# Substitutions in a nanobody directed at a Mycobacteriales carrier domain

The starting design is a nanobody (VHH) modelled against a carrier domain-containing protein from Mycobacteriales. It sits on a largely helical surface, mainly through its CDR3 loop. Every structure and outcome here is a prediction, and none rests on measurement.

Target sequence: MGSTNDAVTNIVIDELELEETIDSVDVDADLIDEYEADSLGLIQVLARLNKEIGVKIPRDQAGGLTTIRKIWDRVNTDLVASAS

Starting nanobody: QVQLVESGGGLVQAGGSLRLSCAASGRINSGYAIGWFRQAQGKEREFVATIALRDGSTYYTNSVKGRFTISRDDATNTVYLQMNSLKPEDTAIYYCAASRVLFGIISYSALGYAYWGQGTQVTVSS

Predicted complex (target, then binder):
């Protein structure tokens, strides 16, 4: 894989079935309002973040992860914390 | 896209009252909760109160129950925090925040809130 951010972005594109590429997706677009993500797709994103990257995000915090950039930031923060 | 602007902070004596306002704009809708967090100097942001826009349900941290009331203007996306019986311990920067309500779950964690205002200072003198 290229980078952690690329891995996260691919998971989001795949699970939400976005008609985008890693280079075309708007990482600042609201996933629900602009890309029409639903709760099931977002659950599947969280599940793959755990399985493939090892970051477990509680369901009650998903409402803070409305864009790919916010997911990047959370994943990178959690990975730093776990490496300490 | 959601923008939040707080107002109404200031200096007040203990026992006094203040009303904070949070004007929400942008792509806000009934799928959101809008709430308040506060951060005293040297401390983590802590949950104060939130209101779910779909049904008007309200949620409070225990230390403010009976003293603070969160409400909304049904005609606009403006949320208010009425703060009565203020104590010096209520001194903090108060932040308005918005969370997308997913899975029917209201978050009490700052990490569950996607959009934040700039903060407004509340200072309660003894």
């Amino acid at each position: 894989m290229g980078s952690t951010n690329d891995a996260v972005t691919n998971i989001v594109i795949d699970e939400l079935e976005l008609e985008e590429t890693i280079d075309s997706v708007d990482v600042d677009a609201d996933l629900i309002d602009e890309y029409e993500a639903d709760s099931l797709g977002l659950i599947q994103v969280l599940a793959r973040l755990n399985k493939e990257i090892g970051v477990k995000i509680p369901r009650d915090q998903a409402g803070g992860l409305t864009t790919i950039r916010k997911i990047w930031d959370r994943v990178n923060t959690d990975l730093v914390a776990s490496a300490s | 896209q959601v923008q939040l602007v707080e107002s109404g902070g200031g200096l007040v004596q203990a026992g006094g009252s203040l009303r904070l306002s949070c004007a929400a704009s942008g792509r806000i809708n009934s799928g959101y909760a809008i709430g308040w967090f506060r951060q005293a100097q040297g401390k983590e942001r802590e949950f104060v109160a939130t209101i779910a826009l779909r049904d008007g349900s309200t949620y409070y941290t225990n230390s403010v129950k009976g003293r603070f009331t969160i409400s909304r203007d049904d005609a606009t996306n403006t949320v208010y925090l009425q703060m009565n019986s203020l104590k010096p311990e209520d001194t903090a920067i108060y932040y308005c925040a918005a969370s997308r309500v997913l899975f029917g779950i209201i978050s009490y964690s700052a990490l569950g809130y996607a959009y934040w205002g700039q903060g407004t200072q509340v200072t309660v003198s003894s």

Numbering is sequential along each chain and follows no antibody scheme. In CDR3, Arg100 lies against target Ile32 and Gly63 and forms a salt bridge with target Asp33. Binder Leu102 and Phe103 cover a patch that includes target Leu42 and Ile43, while binder Tyr115 hydrogen-bonds to target Asp30 and Thr66. The backbones of binder Arg100 and Gly112 bond to those of target Gly63 and Gly64, respectively. From CDR1, Arg27 touches target Glu34 and Tyr32 bonds to target Asp30.

Each round makes several substitutions in the current lead, the best nanobody so far, so its outcome belongs to the combination.

## Round 1: leucine 102 to phenylalanine, serine 107 to glutamine, leucine 111 to valine

These substitutions are predicted to be severely damaging, and the starting design remains the current lead. There, Leu102 rests against target Leu42 and Ala62, Ser107 bonds to the backbone of target Asp60, and Leu111 meets target Gln61. A rigid ring at 102 might crowd its neighbours, but the variant has no reliable pose to confirm this.

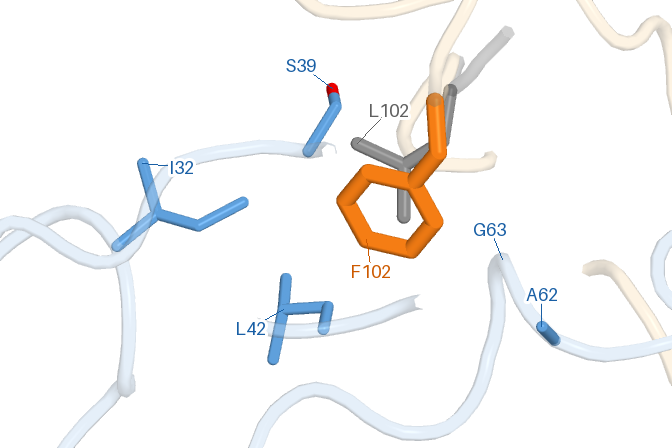
Leucine 102 to phenylalanine near target Leu42 and Ala62, with the old side chain gray, the new one orange and target residues blue. Dashes in these pictures mark polar contacts in a single prediction; some don't hold up in repeat predictions, and the text doesn't count them.

## Round 2: leucine 102 to lysine, serine 109 to tyrosine, tyrosine 115 to threonine

The variant greatly underperforms in silico and cannot be placed with confidence. Lysine would bring a charge beside target Leu42, a costly setting in which to shed water, and threonine is probably too short to keep the tyrosine's bonds to target Asp30 and Thr66. Binder Ser109 has little contact to lose.

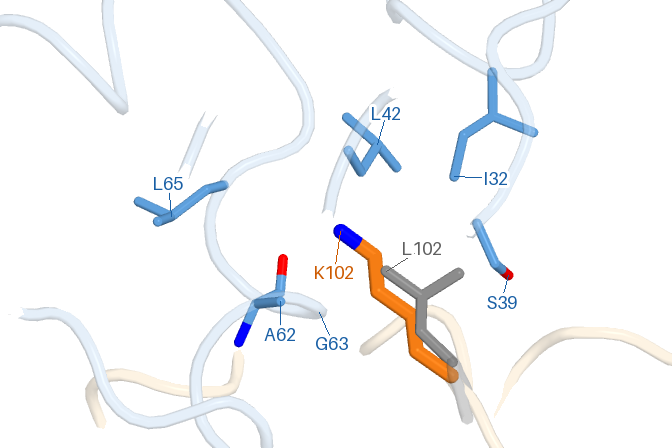
Leucine 102 to lysine, overlaid on the earlier pose near target Leu42 and Ala62.

## Round 3: serine 107 to histidine, alanine 114 to arginine, tyrosine 115 to glutamine

Binding is predicted to weaken sharply. In the current lead, Ala114 sits against target Gly64 and Lys70, so arginine could introduce both crowding and charge repulsion. The hydrogen bonds of binder Ser107 and Tyr115 are also at risk, although the new arrangement is uncertain.

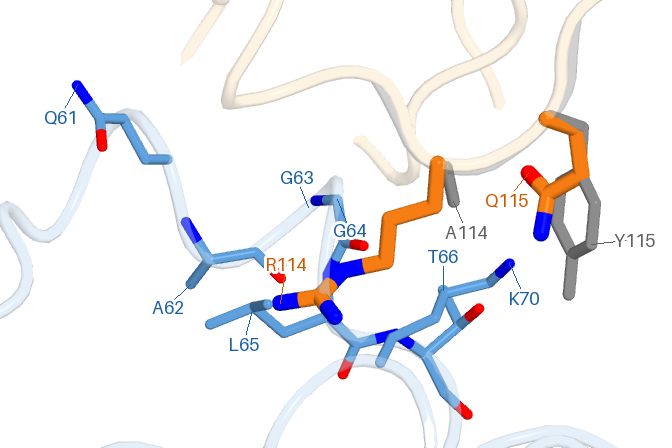
Alanine 114 to arginine and tyrosine 115 to glutamine, overlaid on the earlier pose near target Thr66 and Lys70.

## Round 4: arginine 100 to tyrosine, serine 109 to histidine, leucine 111 to glutamine

This combination underperforms the current lead in silico. Tyr100 keeps the backbone bond to target Gly63 and reaches target Leu42, but gives up the salt bridge. His109 only grazes the target, and Gln111 still meets target Gln61. Binder Arg27 shifts from target Glu34 to Asp33, and binder Ala114 stops packing against target Lys70. The gains apparently fail to cover the losses.

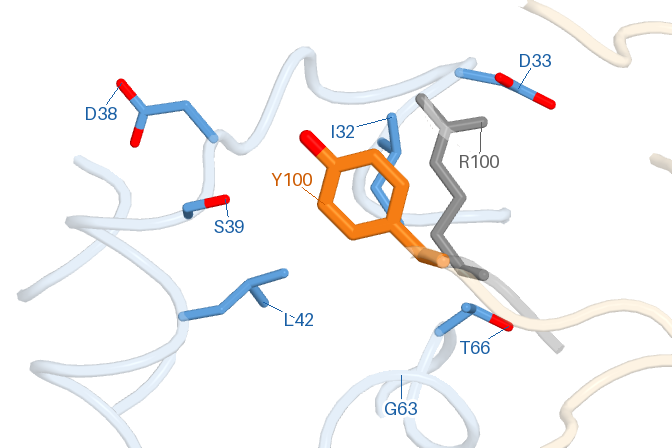
Arginine 100 to tyrosine among target Ile32, Asp33, Leu42 and Gly63.

## Round 5: arginine 100 to tyrosine, phenylalanine 103 to leucine, alanine 114 to glycine

The set is predicted to be damaging. Tyr100 again trades the salt bridge for contact with target Leu42. Leu103 retains target Ser39 and Ile43 but loses Arg59, while Gly114 keeps only its backbone bond to target Lys70. Although binder Leu102 gains target Ile43, the smaller residues plausibly leave the interface less well filled.

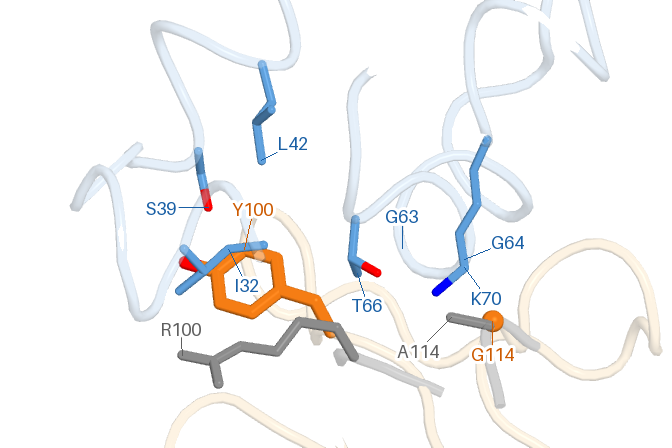
Arginine 100 to tyrosine and alanine 114 to glycine, with target Ile32, Leu42 and Lys70.

## Round 6: arginine 27 to isoleucine, phenylalanine 103 to leucine, tyrosine 115 to lysine

Together these are predicted to weaken binding. Neither Ile27 nor Lys115 holds a lasting contact, and Leu103 again misses target Arg59. Binder Tyr32 also loses target Asp30, and binder Ala114 loses target Lys70. The tyrosine at 115 may help organise this corner, whereas a lysine could be repelled by target Lys70.

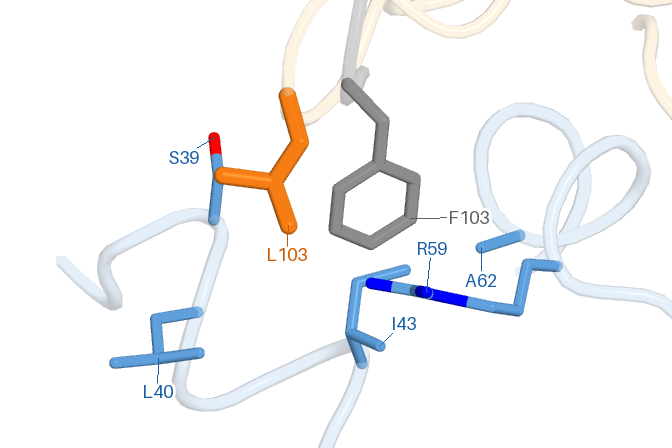
Phenylalanine 103 to leucine beside target Ser39, Ile43 and Arg59.

## Round 7: arginine 27 to leucine, leucine 111 to asparagine, tyrosine 115 to glutamate

In silico, the variant underperforms. Glu115 forms a salt bridge with target Lys70, and binder Arg100 gains one with target Asp30, but the hydrogen bonds made by binder Tyr115, Tyr32 and Ala114 disappear. Asn111 keeps target Gln61, while Leu27 scarcely reaches the target. Complementary charge seems a poor exchange for the bonding network around the tyrosine.

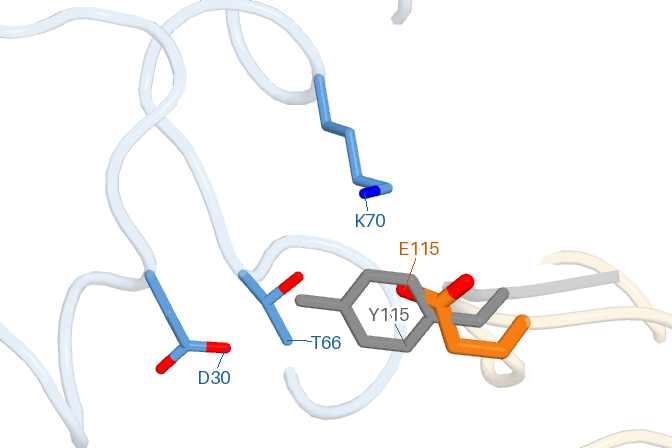
Tyrosine 115 to glutamate with target Asp30, Thr66 and Lys70.

## Round 8: serine 99 to isoleucine, leucine 111 to glutamate, alanine 114 to tyrosine

The predicted damage is large, leaving the starting design as the current lead. Binder Ser99 and Ala114 face target Gly63 and Gly64, where the backbones approach closely and bulky replacements may not fit. With no dependable model of the complex, this remains an inference, and the role of Glu111 is unknown.

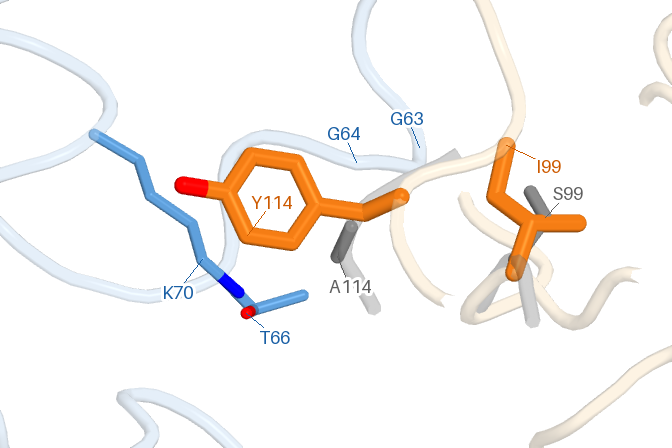
Alanine 114 to tyrosine and serine 99 to isoleucine near target Gly63, Gly64 and Lys70.

## Round 9: asparagine 29 to lysine, arginine 100 to tyrosine, tyrosine 113 to isoleucine

This combination is predicted to be advantageous and becomes the current lead. Tyr100 packs among target Ile32, Ser39, Leu42 and Gly63, keeps its backbone bond, and now hydrogen-bonds to target Ser39. Lys29 settles against target Asp33, perhaps compensating for the arginine's lost charge, while position 113 stays marginal. Binder Tyr32 gains packing with target Ile32 and Thr66, and binder Ser99 with target Gly63, though some packing against target Glu34, Ala62 and Lys70 is lost. Since Tyr100 also appears in rounds 4 and 5, the accompanying substitutions evidently matter.

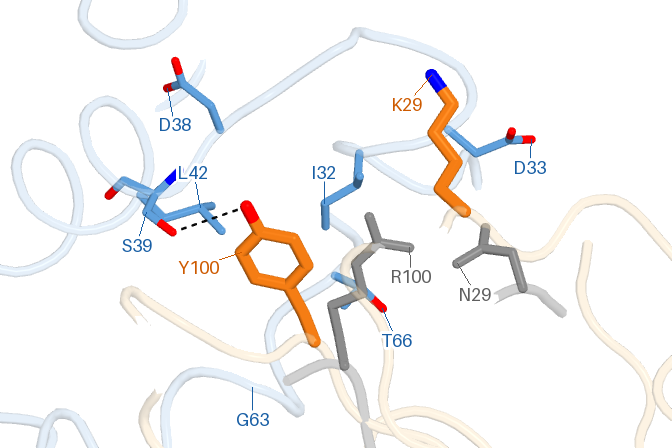
Arginine 100 to tyrosine and asparagine 29 to lysine, with target Asp33, Ser39 and Leu42.

## Round 10: lysine 29 to methionine, tyrosine 100 to phenylalanine, leucine 102 to methionine

The variant outperforms the current lead in silico and replaces it, carrying Ile113 forward. Phe100 lacks the hydroxyl and the bonds to target Ser39, but preserves the ring's packing and adds target Asp38. Met102 keeps the leucine's contacts with target Ser39, Leu42, Ile43 and Arg59 and extends to Leu46 and Ala62, as suits a flexible, unbranched side chain. Met29 makes no stable contact, and binder Ser107 loses its bond to target Asp60. Fuller nonpolar packing plausibly outweighs these polar losses.

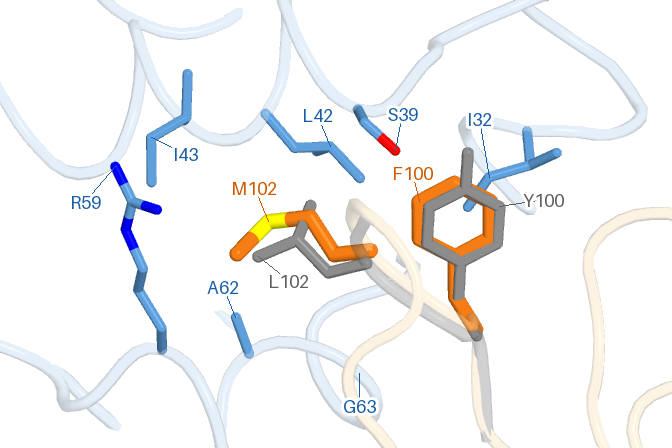
Tyrosine 100 to phenylalanine and leucine 102 to methionine among target Ile32, Leu42 and Ile43.

## Round 11: serine 99 to leucine, isoleucine 105 to glutamine, tyrosine 115 to glutamine

Relative to the new lead, these substitutions are predicted to weaken binding greatly. No trustworthy pose emerges. They may disturb the packing of Ile105 against target Arg59 and Asp60, remove the bonds of Tyr115 to target Asp30 and Thr66, and crowd target Gly63 with leucine.

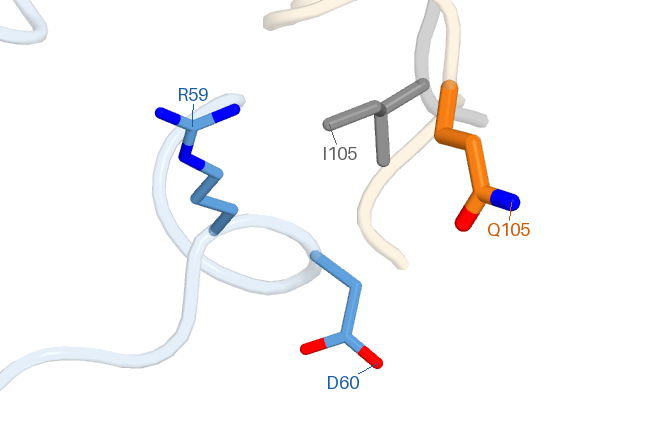
Isoleucine 105 to glutamine, overlaid on the earlier pose beside target Arg59 and Asp60.

## Round 12: phenylalanine 103 to tyrosine, glycine 112 to serine, isoleucine 113 to leucine

The set is predicted to be highly damaging. In the current lead, Phe103 lies against target Ser39, Leu40 and Ile43, a mostly nonpolar surface that may not welcome a hydroxyl. Gly112 may need glycine's conformational freedom to bond with target Gly64. The variant's placement is too uncertain to test either idea.

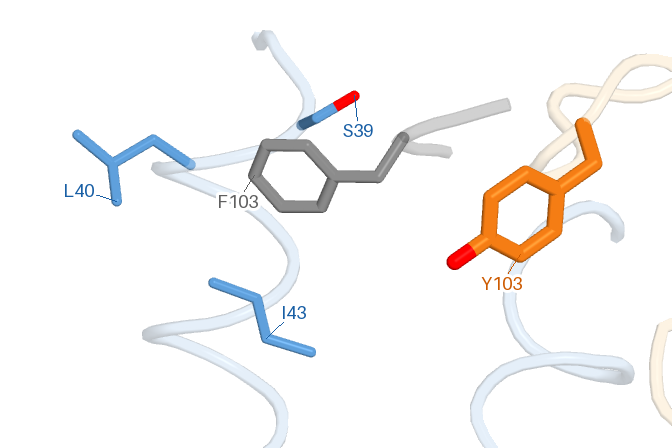
Phenylalanine 103 to tyrosine, overlaid on the earlier pose beside target Ser39, Leu40 and Ile43.

## Round 13: serine 99 to alanine, phenylalanine 100 to tryptophan, phenylalanine 103 to glycine

This design underperforms by a wide margin in silico. Ala99 still touches target Gly63, and Trp100 gains target Thr66 but loses Asp38 and Ser39. Gly103 keeps a backbone bond to target Ser39 while forfeiting all the ring's packing, and binder Met102 loses target Ser39 and Arg59. Although binder Ser107 regains its hydrogen bond, thinner coverage of the helix around target Ser39 probably dominates.

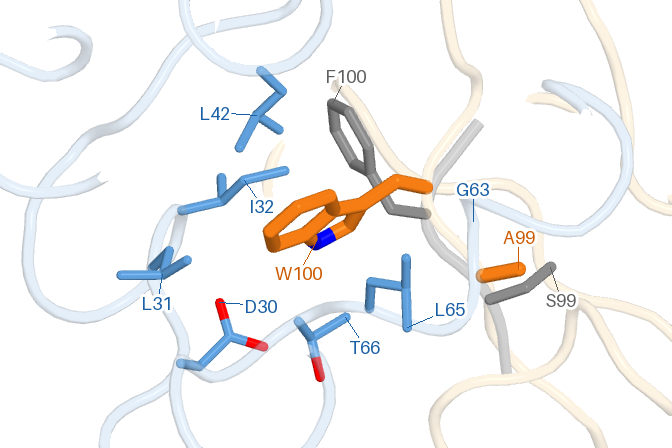
Phenylalanine 100 to tryptophan and serine 99 to alanine near target Ile32, Gly63 and Thr66.

## Round 14: phenylalanine 100 to tyrosine, phenylalanine 103 to leucine, alanine 114 to glycine

Much weaker binding is predicted, with no reliable pose. Tyrosine at 100 is compatible with the gain in round 9, so suspicion falls more on Leu103 and Gly114. As in round 5, they remove side-chain bulk, here beside target Leu40 and Ile43 and beside target Gly64 and Thr66.

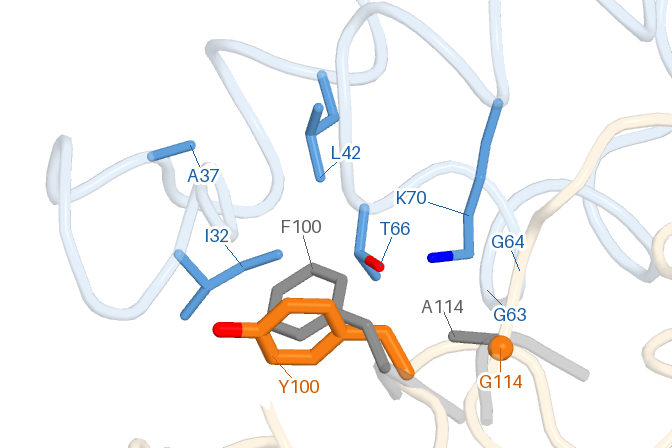
Phenylalanine 100 to tyrosine and alanine 114 to glycine, overlaid on the earlier pose near target Ile32 and Gly64.

## Round 15: serine 99 to glycine, phenylalanine 100 to leucine, alanine 114 to serine

The variant underperforms heavily in silico, and its contacts cannot be assigned. Leucine may fill the space between target Ile32 and Leu42 less completely than a ring. Glycine could also loosen the loop, while serine puts a hydroxyl where a methyl group meets target Gly64 and Thr66.

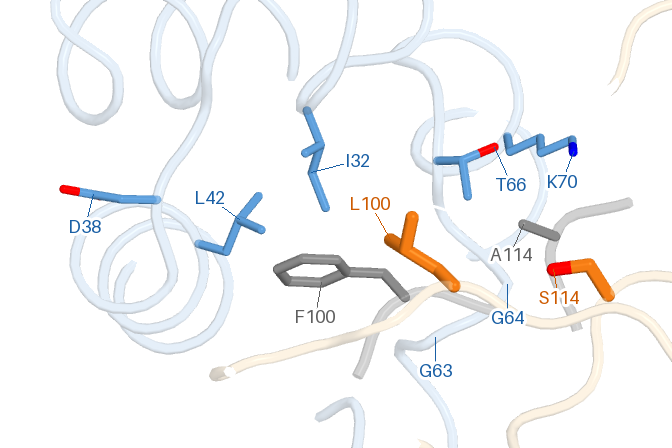
Phenylalanine 100 to leucine and alanine 114 to serine, with target Ile32, Leu42 and Thr66.

## Round 16: tyrosine 32 to serine, leucine 111 to phenylalanine, glycine 112 to alanine

Severe damage is predicted. Serine is unlikely to reproduce the reach of Tyr32 to target Asp30, Ile32 and Thr66. The other substitutions add bulk where CDR3 runs along target Gln61 and Gly64, though an unresolved pose leaves any clash conjectural.

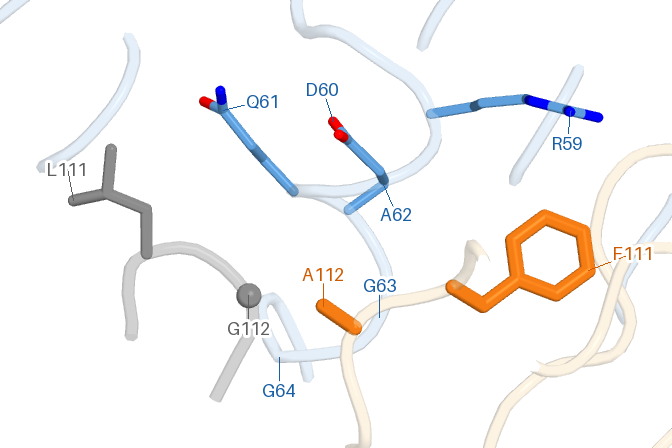
Glycine 112 to alanine and leucine 111 to phenylalanine near target Gln61 and Gly64.

## Round 17: tyrosine 32 to phenylalanine, phenylalanine 100 to arginine, glycine 112 to serine

These substitutions are predicted to weaken binding substantially, and the complex is not modelled convincingly. Phe32 has no hydroxyl to offer target Asp30, and Ser112 may strain the backbone pairing with target Gly64. Arginine fits at 100 in the starting design, but restoring it probably sacrifices the ring's contact with target Leu42.

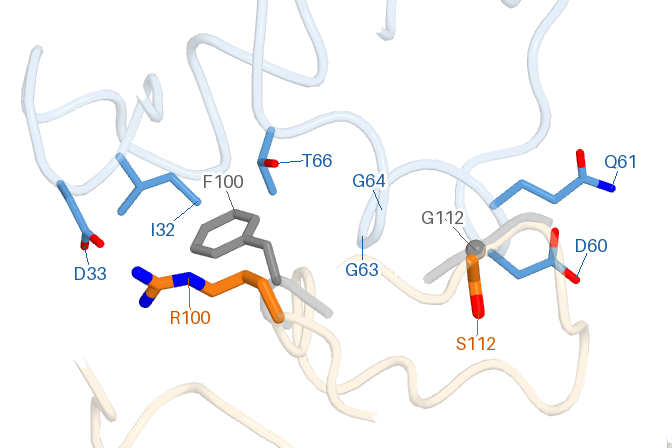
Phenylalanine 100 to arginine and glycine 112 to serine, with target Ile32, Asp33 and Gly64.

## Round 18: phenylalanine 100 to arginine, phenylalanine 103 to leucine, alanine 114 to glycine

In silico, this design falls far below the current lead. It differs from round 14 only at position 100 and likewise lacks a credible pose. Neither arginine nor tyrosine there rescues Leu103 with Gly114, consistent with a need for the packing that the replaced residues supply.

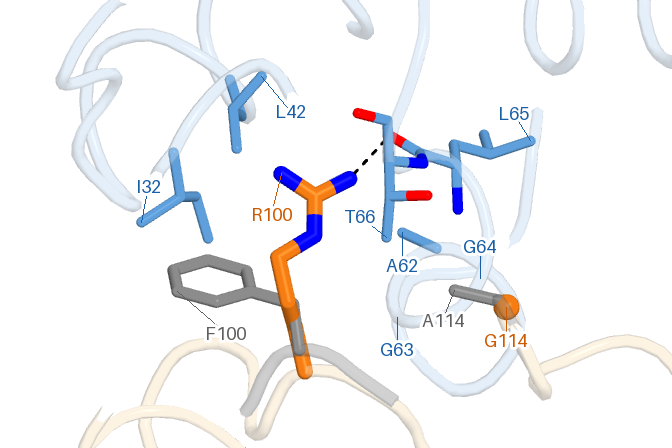
Phenylalanine 100 to arginine and alanine 114 to glycine near target Leu42, Gly64 and Thr66.

## Round 19: arginine 27 to glutamine, tyrosine 32 to serine, isoleucine 113 to phenylalanine

The combination is predicted to be strongly damaging. In the current lead, Arg27 rests on target Asp33 and Tyr32 bonds to target Asp30, so CDR1 may lose its hold on this acidic edge. Binder Ile113 has little direct contact, and without a secure pose the effect of replacing it is unclear.

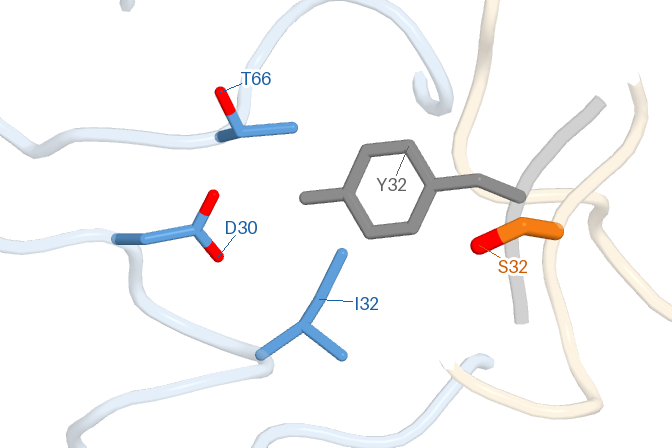
Tyrosine 32 to serine beside target Asp30, Ile32 and Thr66.

## The resulting design and the target's preferences

The best design overall comes from round 10. Relative to the start, it carries asparagine 29 to methionine, arginine 100 to phenylalanine, leucine 102 to methionine and tyrosine 113 to isoleucine, and its interface is predicted with confidence.

Final nanobody: QVQLVESGGGLVQAGGSLRLSCAASGRIMSGYAIGWFRQAQGKEREFVATIALRDGSTYYTNSVKGRFTISRDDATNTVYLQMNSLKPEDTAIYYCAASFVMFGIISYSALGIAYWGQGTQVTVSS

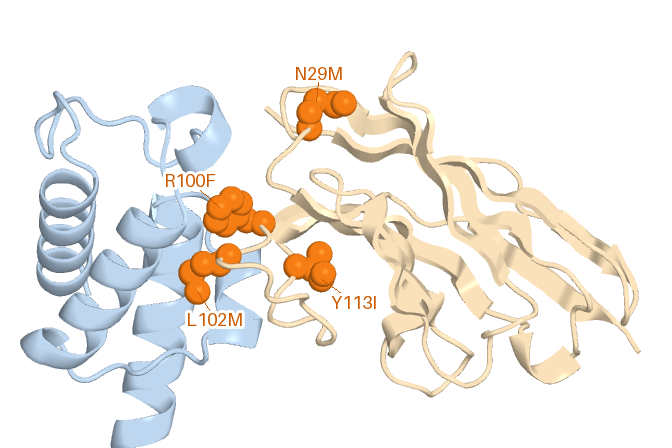
The final complex, with the target pale blue, the binder pale orange and side chains that differ from the start as orange spheres.

The predictions favor a nonpolar CDR3 core over target Ile32, Leu40, Leu42, Ile43 and Leu46: phenylalanine at binder position 100, flexible methionine at 102 and phenylalanine at 103. Beside it, they favor backbone pairing from binder positions 100 and 112 to target Gly63 and Gly64, with small binder residues, Ser99, Gly112 and Ala114, along that stretch. Binder Tyr32 and Tyr115 supply the preferred hydrogen bonds to target Asp30, while binder Ile105 and Leu111 cover target Arg59 to Gln61. Binder Met29 and Ile113 have little contact and may simply be passengers.

The predictions disfavor combinations that put a charge or ring at binder position 102, shrink Phe103, enlarge Gly112, or replace Ala114 or either bonding tyrosine, even when new salt bridges form. Because no substitution is made alone, these preferences are firmer as a pattern than at any single position.